# Editing a minibinder against a heme-binding protein

The target is a heme-binding protein from Pseudomonadota.

Target sequence: MKPALTLDDAKKLMAVAEEEARRNKWEVVIAILNDGGRIVAVHRMDGARPGNDQIAIAKATTSAMTCRPSVVWERWIEGRHKAYATFPFIAAQGGLPIIIDGDLIGAIGVSGVKSSEDEQIAMAAISAVFPDAKTCREGEENDAQSF

Starting binder sequence: SEIKARIAELERELDRLFRKLVRLFRQWLRLFAADADEDVLRRQRRKIKKVVEQMEEVAAQIKELKALQ

The predicted pose of the binder on its target:
Amino acid sequence: MKPALTLDDAKKLMAVAEEEARRNKWEVVIAILNDGGRIVAVHRMDGARPGNDQIAIAKATTSAMTCRPSVVWERWIEGRHKAYATFPFIAAQGGLPIIIDGDLIGAIGVSGVKSSEDEQIAMAAISAVFPDAKTCREGEENDAQSF
Amino acid sequence: SEIKARIAELERELDRLFRKLVRLFRQWLRLFAADADEDVLRRQRRKIKKVVEQMEEVAAQIKELKALQ
């Protein structure tokens, strides 16, 4: 039976993500989704800009639905025609899936600073709360990847 | 050459799969906005995941063939 992401799991993820952001003096929005793409929690740190909540949720949605870091799709578009930029999911770094034993249990998305820093926050949270989780396709290292 | 022709065919297949991915994601968004059953949403997500996996397989074949040149 695969684990399901609980509210308590989301609280632990939030605590780590916020501490990583705070340590770097970053102000972000953090979104946690379950394996069905539903919001479990969204936290806006004081000082995070308007609109980062929608973006954090969108990055997490991309990662949950494709089971890949959202940066994969950003890099895909960079090598392709501009027409691909009109597709219906956000292709911007900062979202990571949470994969345990090949099963998606949820996703985290972060927005508010450089996209690589957004992803750093997400990775720090997953690594601390789910040390055995993968954030990339099965059989690869836990690194942001391109095609 | 035969290798170049095969690469071109695989690149066209990759483009077809990406367009399928976009279509499936749009369908998921409509189902999600309509508050579809969790089983319906999960089936749609599985279709999306399969297309992503197919794209990765095709991309890996292109990479292998390009390494032969």

All structures and binding effects described here are predicted by computation rather than measured in the laboratory.

## Step 1: Val22 to Arg, Phe25 to Tyr, Glu38 to Trp

In the binder's first helix, Val22 rests on target Pro88, and Phe25 on target Met65, Pro88 and Phe89. In its second helix, Glu38 forms a salt bridge with target Arg38.

Predicted affinity decreases, and the starting design remains the baseline. The complex cannot be modelled with confidence. Adding charge beside a nonpolar patch and removing a salt bridge are both plausible costs.

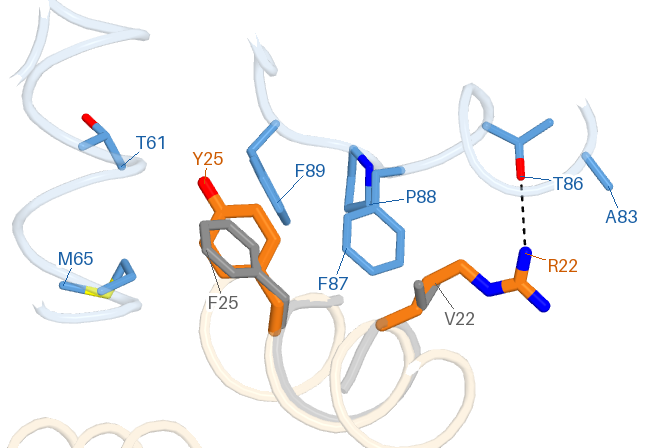
Phe25 to Tyr and Val22 to Arg near target Met65, Pro88 and Phe89, with old side chains gray, new ones orange and target residues blue. Throughout, dashed lines are the polar contacts of just the one model drawn; the text follows the consensus of the predictions, so the two can differ.

## Step 2: Phe18 to Tyr, Phe25 to Tyr, Glu38 to Asp

Binder Phe18, in the first helix, lies against target Trp76, Tyr84 and Phe87. Phe25 and Glu38 have the contacts just described.

Predicted affinity is about the same, so the baseline stays. Tyr18 gains hydrogen bonds to target Thr86 and the Phe87 backbone but leaves Tyr84. Tyr25 loses target Met65, while Asp38 keeps the salt bridge. Gains and losses may cancel.

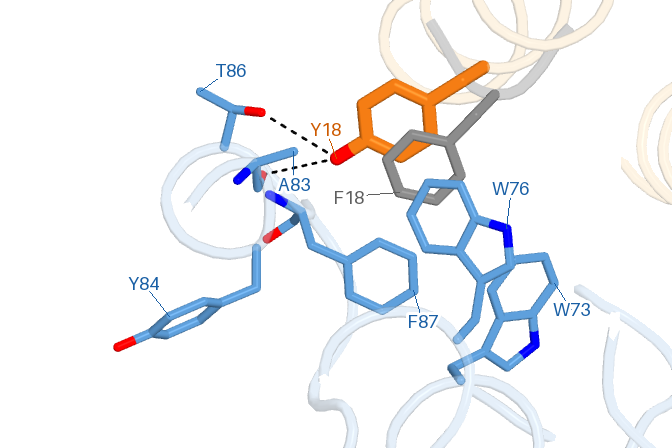
Phe18 to Tyr among target Trp76, Tyr84, Thr86 and Phe87.

## Step 3: Phe18 to Tyr, Phe32 to Tyr

Both edits add a hydroxyl to a first-helix ring: Phe18 in the target's aromatic cluster, and Phe32 against target Arg38.

Predicted affinity increases greatly, and this design becomes the baseline. Tyr18 packs against target Trp76 and Tyr84 and hydrogen-bonds to the Tyr84 backbone, while Tyr32 stays on Arg38. Binder Trp28 and Leu41 also gain contacts at target Gly36. Tyrosine probably suits a site offering both rings and backbone partners, though neither edit is tested alone.

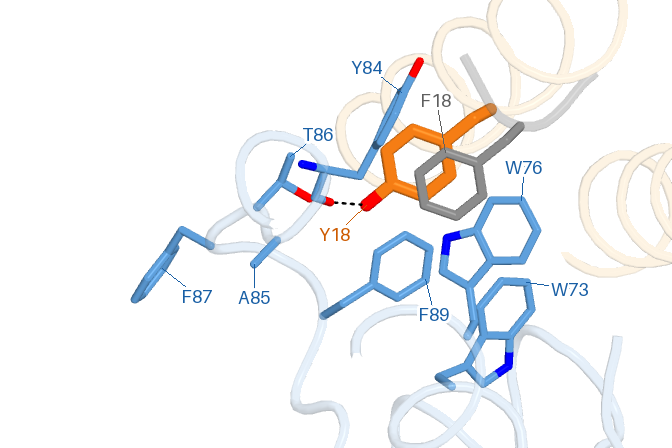
Phe18 to Tyr beside target Trp76, Tyr84 and Phe87.

## Step 4: Leu21 to Gln, Glu53 to Lys

Binder Leu21, in the first helix, contacts target Trp73. Glu53, in the second, only grazes target Arg68.

The predicted effect is strongly negative, and both edits are dropped. No reliable binding arrangement emerges. Glutamine may be too polar for the tryptophan surface, and lysine may repel the arginine.

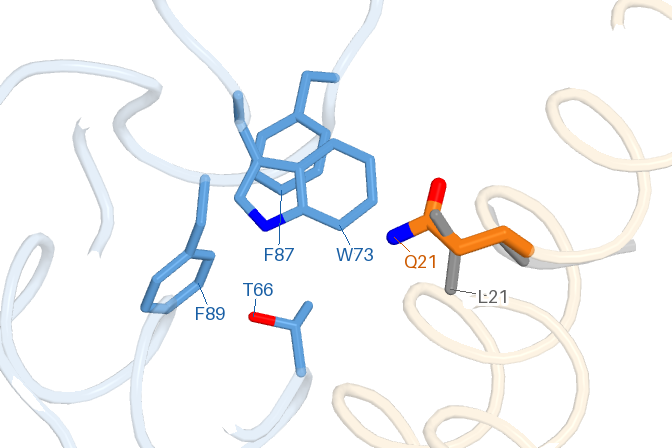
Leu21 to Gln near target Trp73, Phe87 and Phe89.

## Step 5: Leu29 to Ile, Glu56 to Leu

In the first helix, binder Leu29 touches target Pro88. In the second, Glu56 forms salt bridges with target Arg68 and Arg137 and leans on Phe147.

This is a far poorer predicted binder, so the baseline holds. Ile29 shifts to target Phe89. Leu56 packs against Arg68 and Phe147 but cannot pair with either positive charge, the likelier cost.

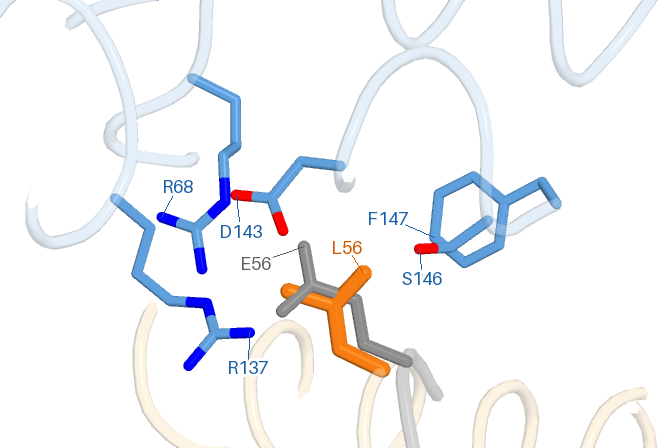
Glu56 to Leu beside target Arg68, Arg137 and Phe147.

## Step 6: Asp15 to Glu, Tyr32 to Asn, Asp35 to Asn

Binder Asp15, in the first helix, hydrogen-bonds to and packs against target Tyr84. Tyr32 lies on target Arg38, with which Asp35, in the binder's loop, forms a salt bridge.

Predicted affinity is higher, and all three edits enter the baseline. Glu15 keeps only the packing, Asn32 hydrogen-bonds to Arg38, and Asn35 hardly reaches it. The new hydrogen bond may help, but with other polar contacts lost, the gain has no clear explanation.

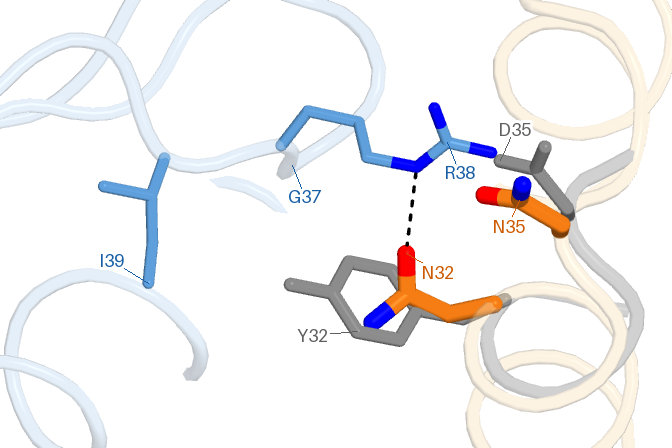
Tyr32 to Asn and Asp35 to Asn around target Gly37 and Arg38.

## Step 7: Val22 to Phe, Glu53 to Ala

Binder Val22 sits on target Pro88, and Glu53 lies just within reach of target Arg68.

Predicted affinity decreases sharply, and neither edit is kept. Phe22 finds no partner beyond Pro88, Ala53 has no stable target contact, and binder Glu56 loses its packing against target Arg137. These modest changes do not readily explain so large a loss.

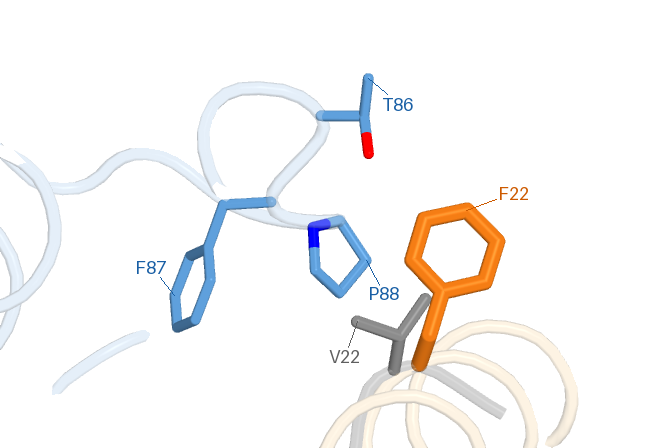
Val22 to Phe next to target Thr86, Phe87 and Pro88.

## Step 8: Glu38 to Leu, Glu56 to His

Binder Glu38 hydrogen-bonds to target Asn34 and pairs with Arg38, while Glu56 bridges target Arg68 and Arg137.

Predicted affinity is lower, leaving the baseline unchanged. Leu38 merely brushes target Asn34 and Gly36. His56 packs against Arg137 and hydrogen-bonds to target Glu140, which probably cannot make up for the salt bridges lost at both positions.

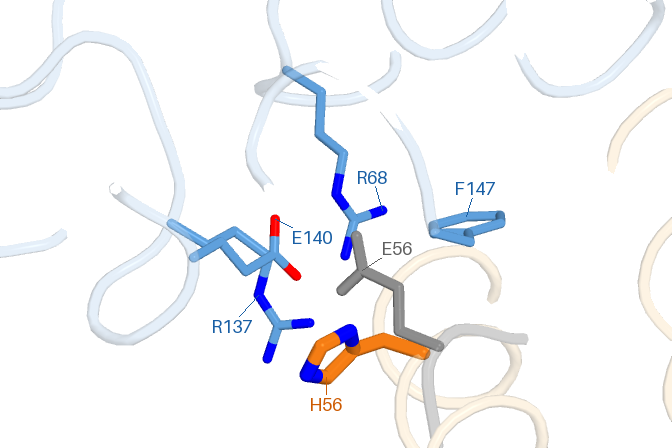
Glu56 to His among target Arg68, Arg137 and Glu140.

## Step 9: Glu15 to Ala, Glu56 to Tyr

Binder Glu15 rests against target Tyr84, and Glu56 between the target's arginine pair and Phe147.

The predicted effect is negative, and the edits are discarded. Ala15 nearly loses Tyr84. Tyr56 hydrogen-bonds to Arg68 and keeps Phe147, but carries no charge. Binder Glu11 and Glu53 gain salt bridges to target Arg80 and Arg137, apparently too little to offset those lost by binder positions 38 and 56.

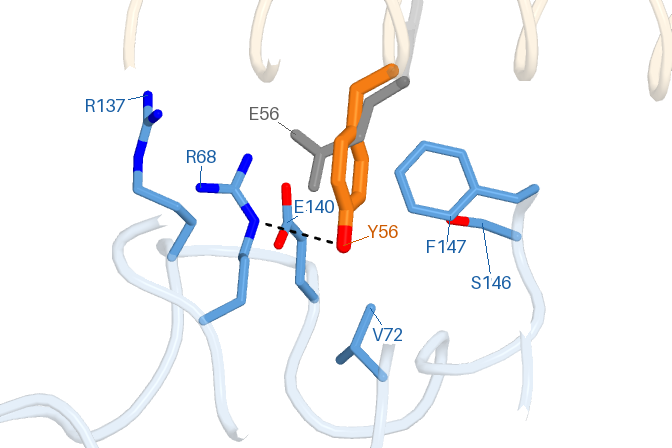
Glu56 to Tyr near target Arg68, Glu140 and Phe147.

## Step 10: Leu21 to Trp, Arg26 to Ile

Along the first helix, binder Leu21 meets target Trp73, while Arg26 skims target Thr86 and Pro88.

Predicted affinity is much lower, so the baseline stands. The binder's placement becomes uncertain. Tryptophan may be too bulky at position 21, although losing Arg26 could also matter.

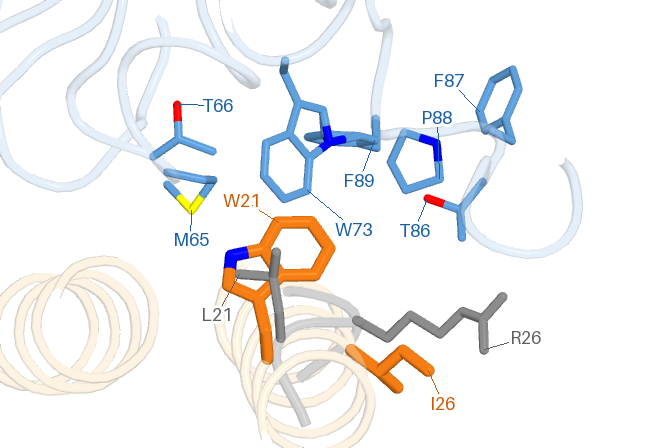
Leu21 to Trp and Arg26 to Ile near target Trp73, Thr86 and Pro88.

## Step 11: Leu29 to Pro, Glu56 to Asp

In this baseline, binder Leu29 contacts target Phe89. Glu56 reaches target Arg68 and Arg137.

The result is a much poorer predicted binder and is set aside. No trustworthy complex is obtained. Proline lacks the backbone hydrogen a helix needs and may distort the first helix, so this step says little about whether the shorter aspartate could serve.

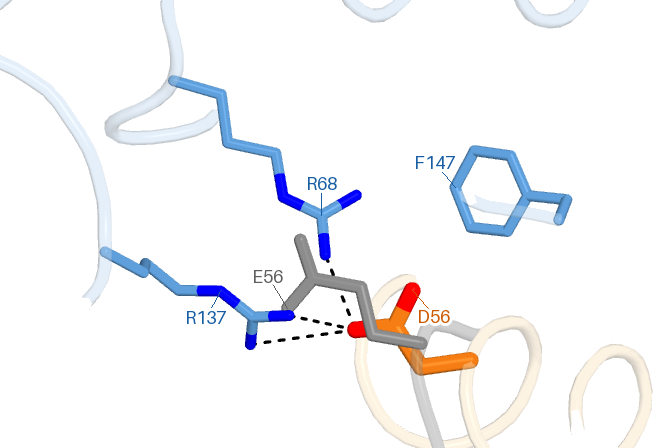
Glu56 to Asp with target Arg68, Arg137 and Phe147.

## Step 12: Glu15 to Ile, Glu56 to Gln

Binder Glu15 touches target Tyr84, and Glu56 holds its salt bridges to the target's arginines.

Predicted affinity decreases steeply, and the baseline is retained. Ile15 still packs against Tyr84. Gln56 hydrogen-bonds to target Arg68 and keeps Phe147 but loses Arg137. Because glutamine has nearly glutamate's shape, the missing charge is a likely cause.

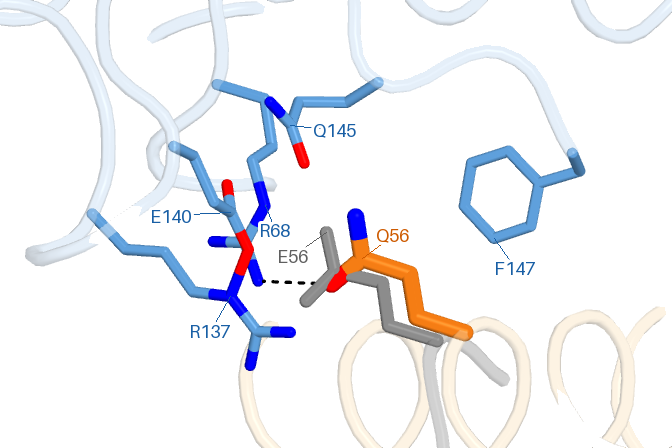
Glu56 to Gln beside target Arg68, Arg137 and Phe147.

## Step 13: Asn32 to Trp, Ala36 to Asp

Binder Asn32 hydrogen-bonds to target Arg38, as does the backbone of Ala36 in the binder's loop.

The predicted effect is large and negative, so neither edit carries forward. Trp32 packs against Arg38 and adds a hydrogen bond to the target's Gly37 backbone, while Asp36 keeps the backbone bond. However, binder Trp28 loses its hydrogen bond to target Gly36, and binder Glu38 its salt bridge. The larger side chains may displace useful neighbors.

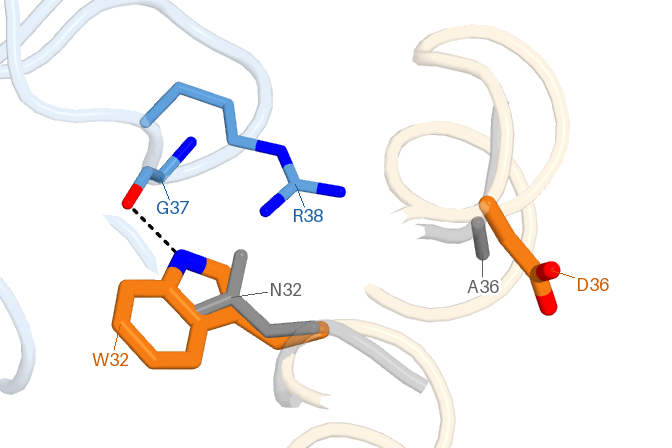
Asn32 to Trp and Ala36 to Asp at target Gly37 and Arg38.

## Step 14: Phe25 to Ile, Glu56 to Gln

Binder Phe25 now spans target Thr61, Met65, Phe87, Pro88 and Phe89. Glu56 pairs with target Arg68 and Arg137.

Predicted affinity is far lower, and the baseline stays. Ile25 retains only Pro88 and Phe89. Gln56 hydrogen-bonds to target Arg68 and Glu140 in place of the salt bridges. Its presence in the similar loss of step 12 makes it the stronger suspect.

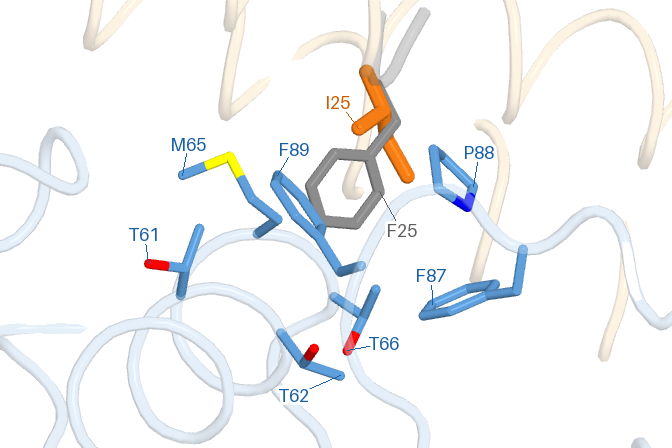
Phe25 to Ile near target Met65, Pro88 and Phe89.

## Step 15: Phe25 to Tyr, Glu56 to Gly

Binder Phe25 covers the patch around target Met65 and Pro88, and Glu56 engages the target's arginines and Phe147.

Predicted affinity decreases greatly, and both edits are dropped. Tyr25 keeps most of its packing, though binder Leu21 loses target Trp73. Gly56 forfeits the salt bridges, scarcely meets Phe147 and may loosen the helix, making it the more probable cause.

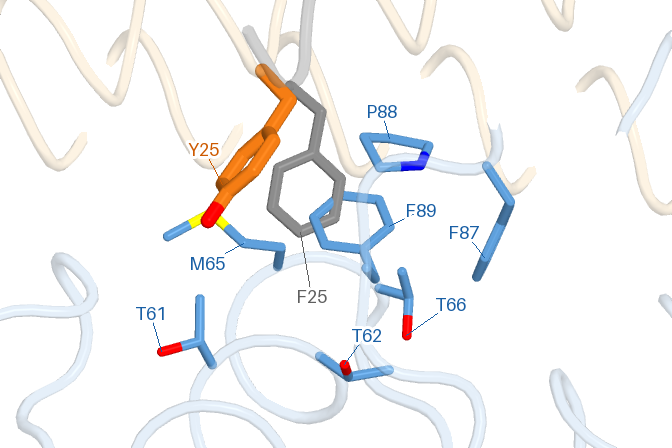
Phe25 to Tyr among target Thr61, Met65, Pro88 and Phe89.

## Step 16: Glu15 to Leu, Phe25 to Ser

Binder Glu15 lies against target Tyr84, and Phe25 stretches from target Thr61 and Met65 to the loop bearing Phe87, Pro88 and Phe89.

This is a better predicted binder and becomes the baseline. Leu15 packs against Tyr84 and hydrogen-bonds to it through the binder backbone. Ser25 touches only Pro88 and Phe89, but binder Leu21 gains target Phe87, and Tyr18 gains hydrogen bonds to target Thr86. A smaller residue may let the loop settle closer, though Leu15 could equally account for the gain.

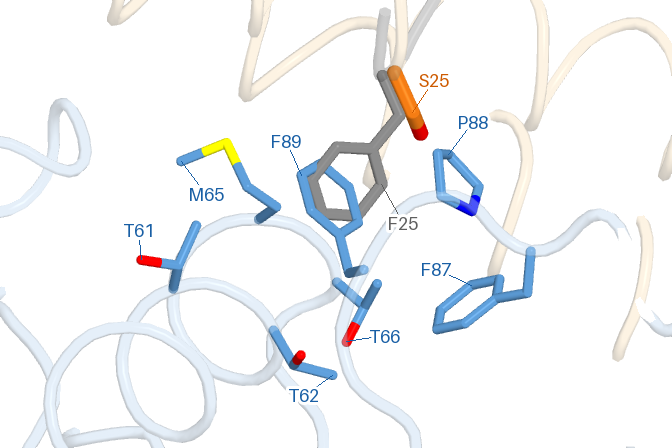
Phe25 to Ser near target Met65, Phe87, Pro88 and Phe89.

## What this target wants from a binder

The best design combines steps 3, 6 and 16, carrying Leu15, Tyr18, Ser25, Asn32 and Asn35. Its predicted affinity is far higher than the starting design's, and its interface is modelled with confidence.

Final binder sequence: SEIKARIAELERELLRLYRKLVRLSRQWLRLNAANADEDVLRRQRRKIKKVVEQMEEVAAQIKELKALQ

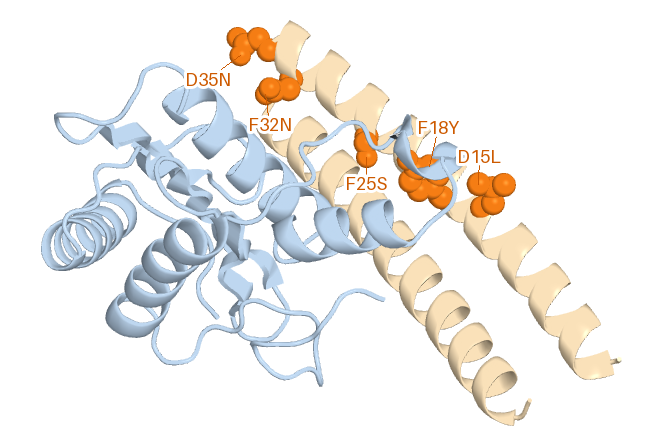
The final complex, with the target pale blue, the binder pale orange and side chains that differ from the start as orange spheres.

Every step combines edits, so single-position preferences are inferences. Along the first helix, the predictions favor nonpolar packing on the target's aromatic residues: Leu14 on Trp76, Leu15 on Tyr84, Leu21 on Trp73 and Phe87, and Leu29 on Phe89. Binder Tyr18 adds hydrogen bonds to the target backbone at Tyr84, Thr86 and Phe87. Position 25 needs no large ring, while Trp28 covers target Thr61 and Met65.

Around target Arg38, they favor compact polar partners, here binder Asn32 and Asn35, with Glu38 bonding to nearby target Asn34. In the second helix, the unedited Arg45, Ile48, Val52 and Met55 pack across the target from Met65 to Trp76. The clearest preference is for glutamate at binder position 56, beside target Arg68 and Phe147: every design replacing it has lower predicted affinity.

The predictions also weigh against glutamine or tryptophan at binder position 21, larger residues at 22, proline at 29, and tryptophan at 32 combined with aspartate at 36.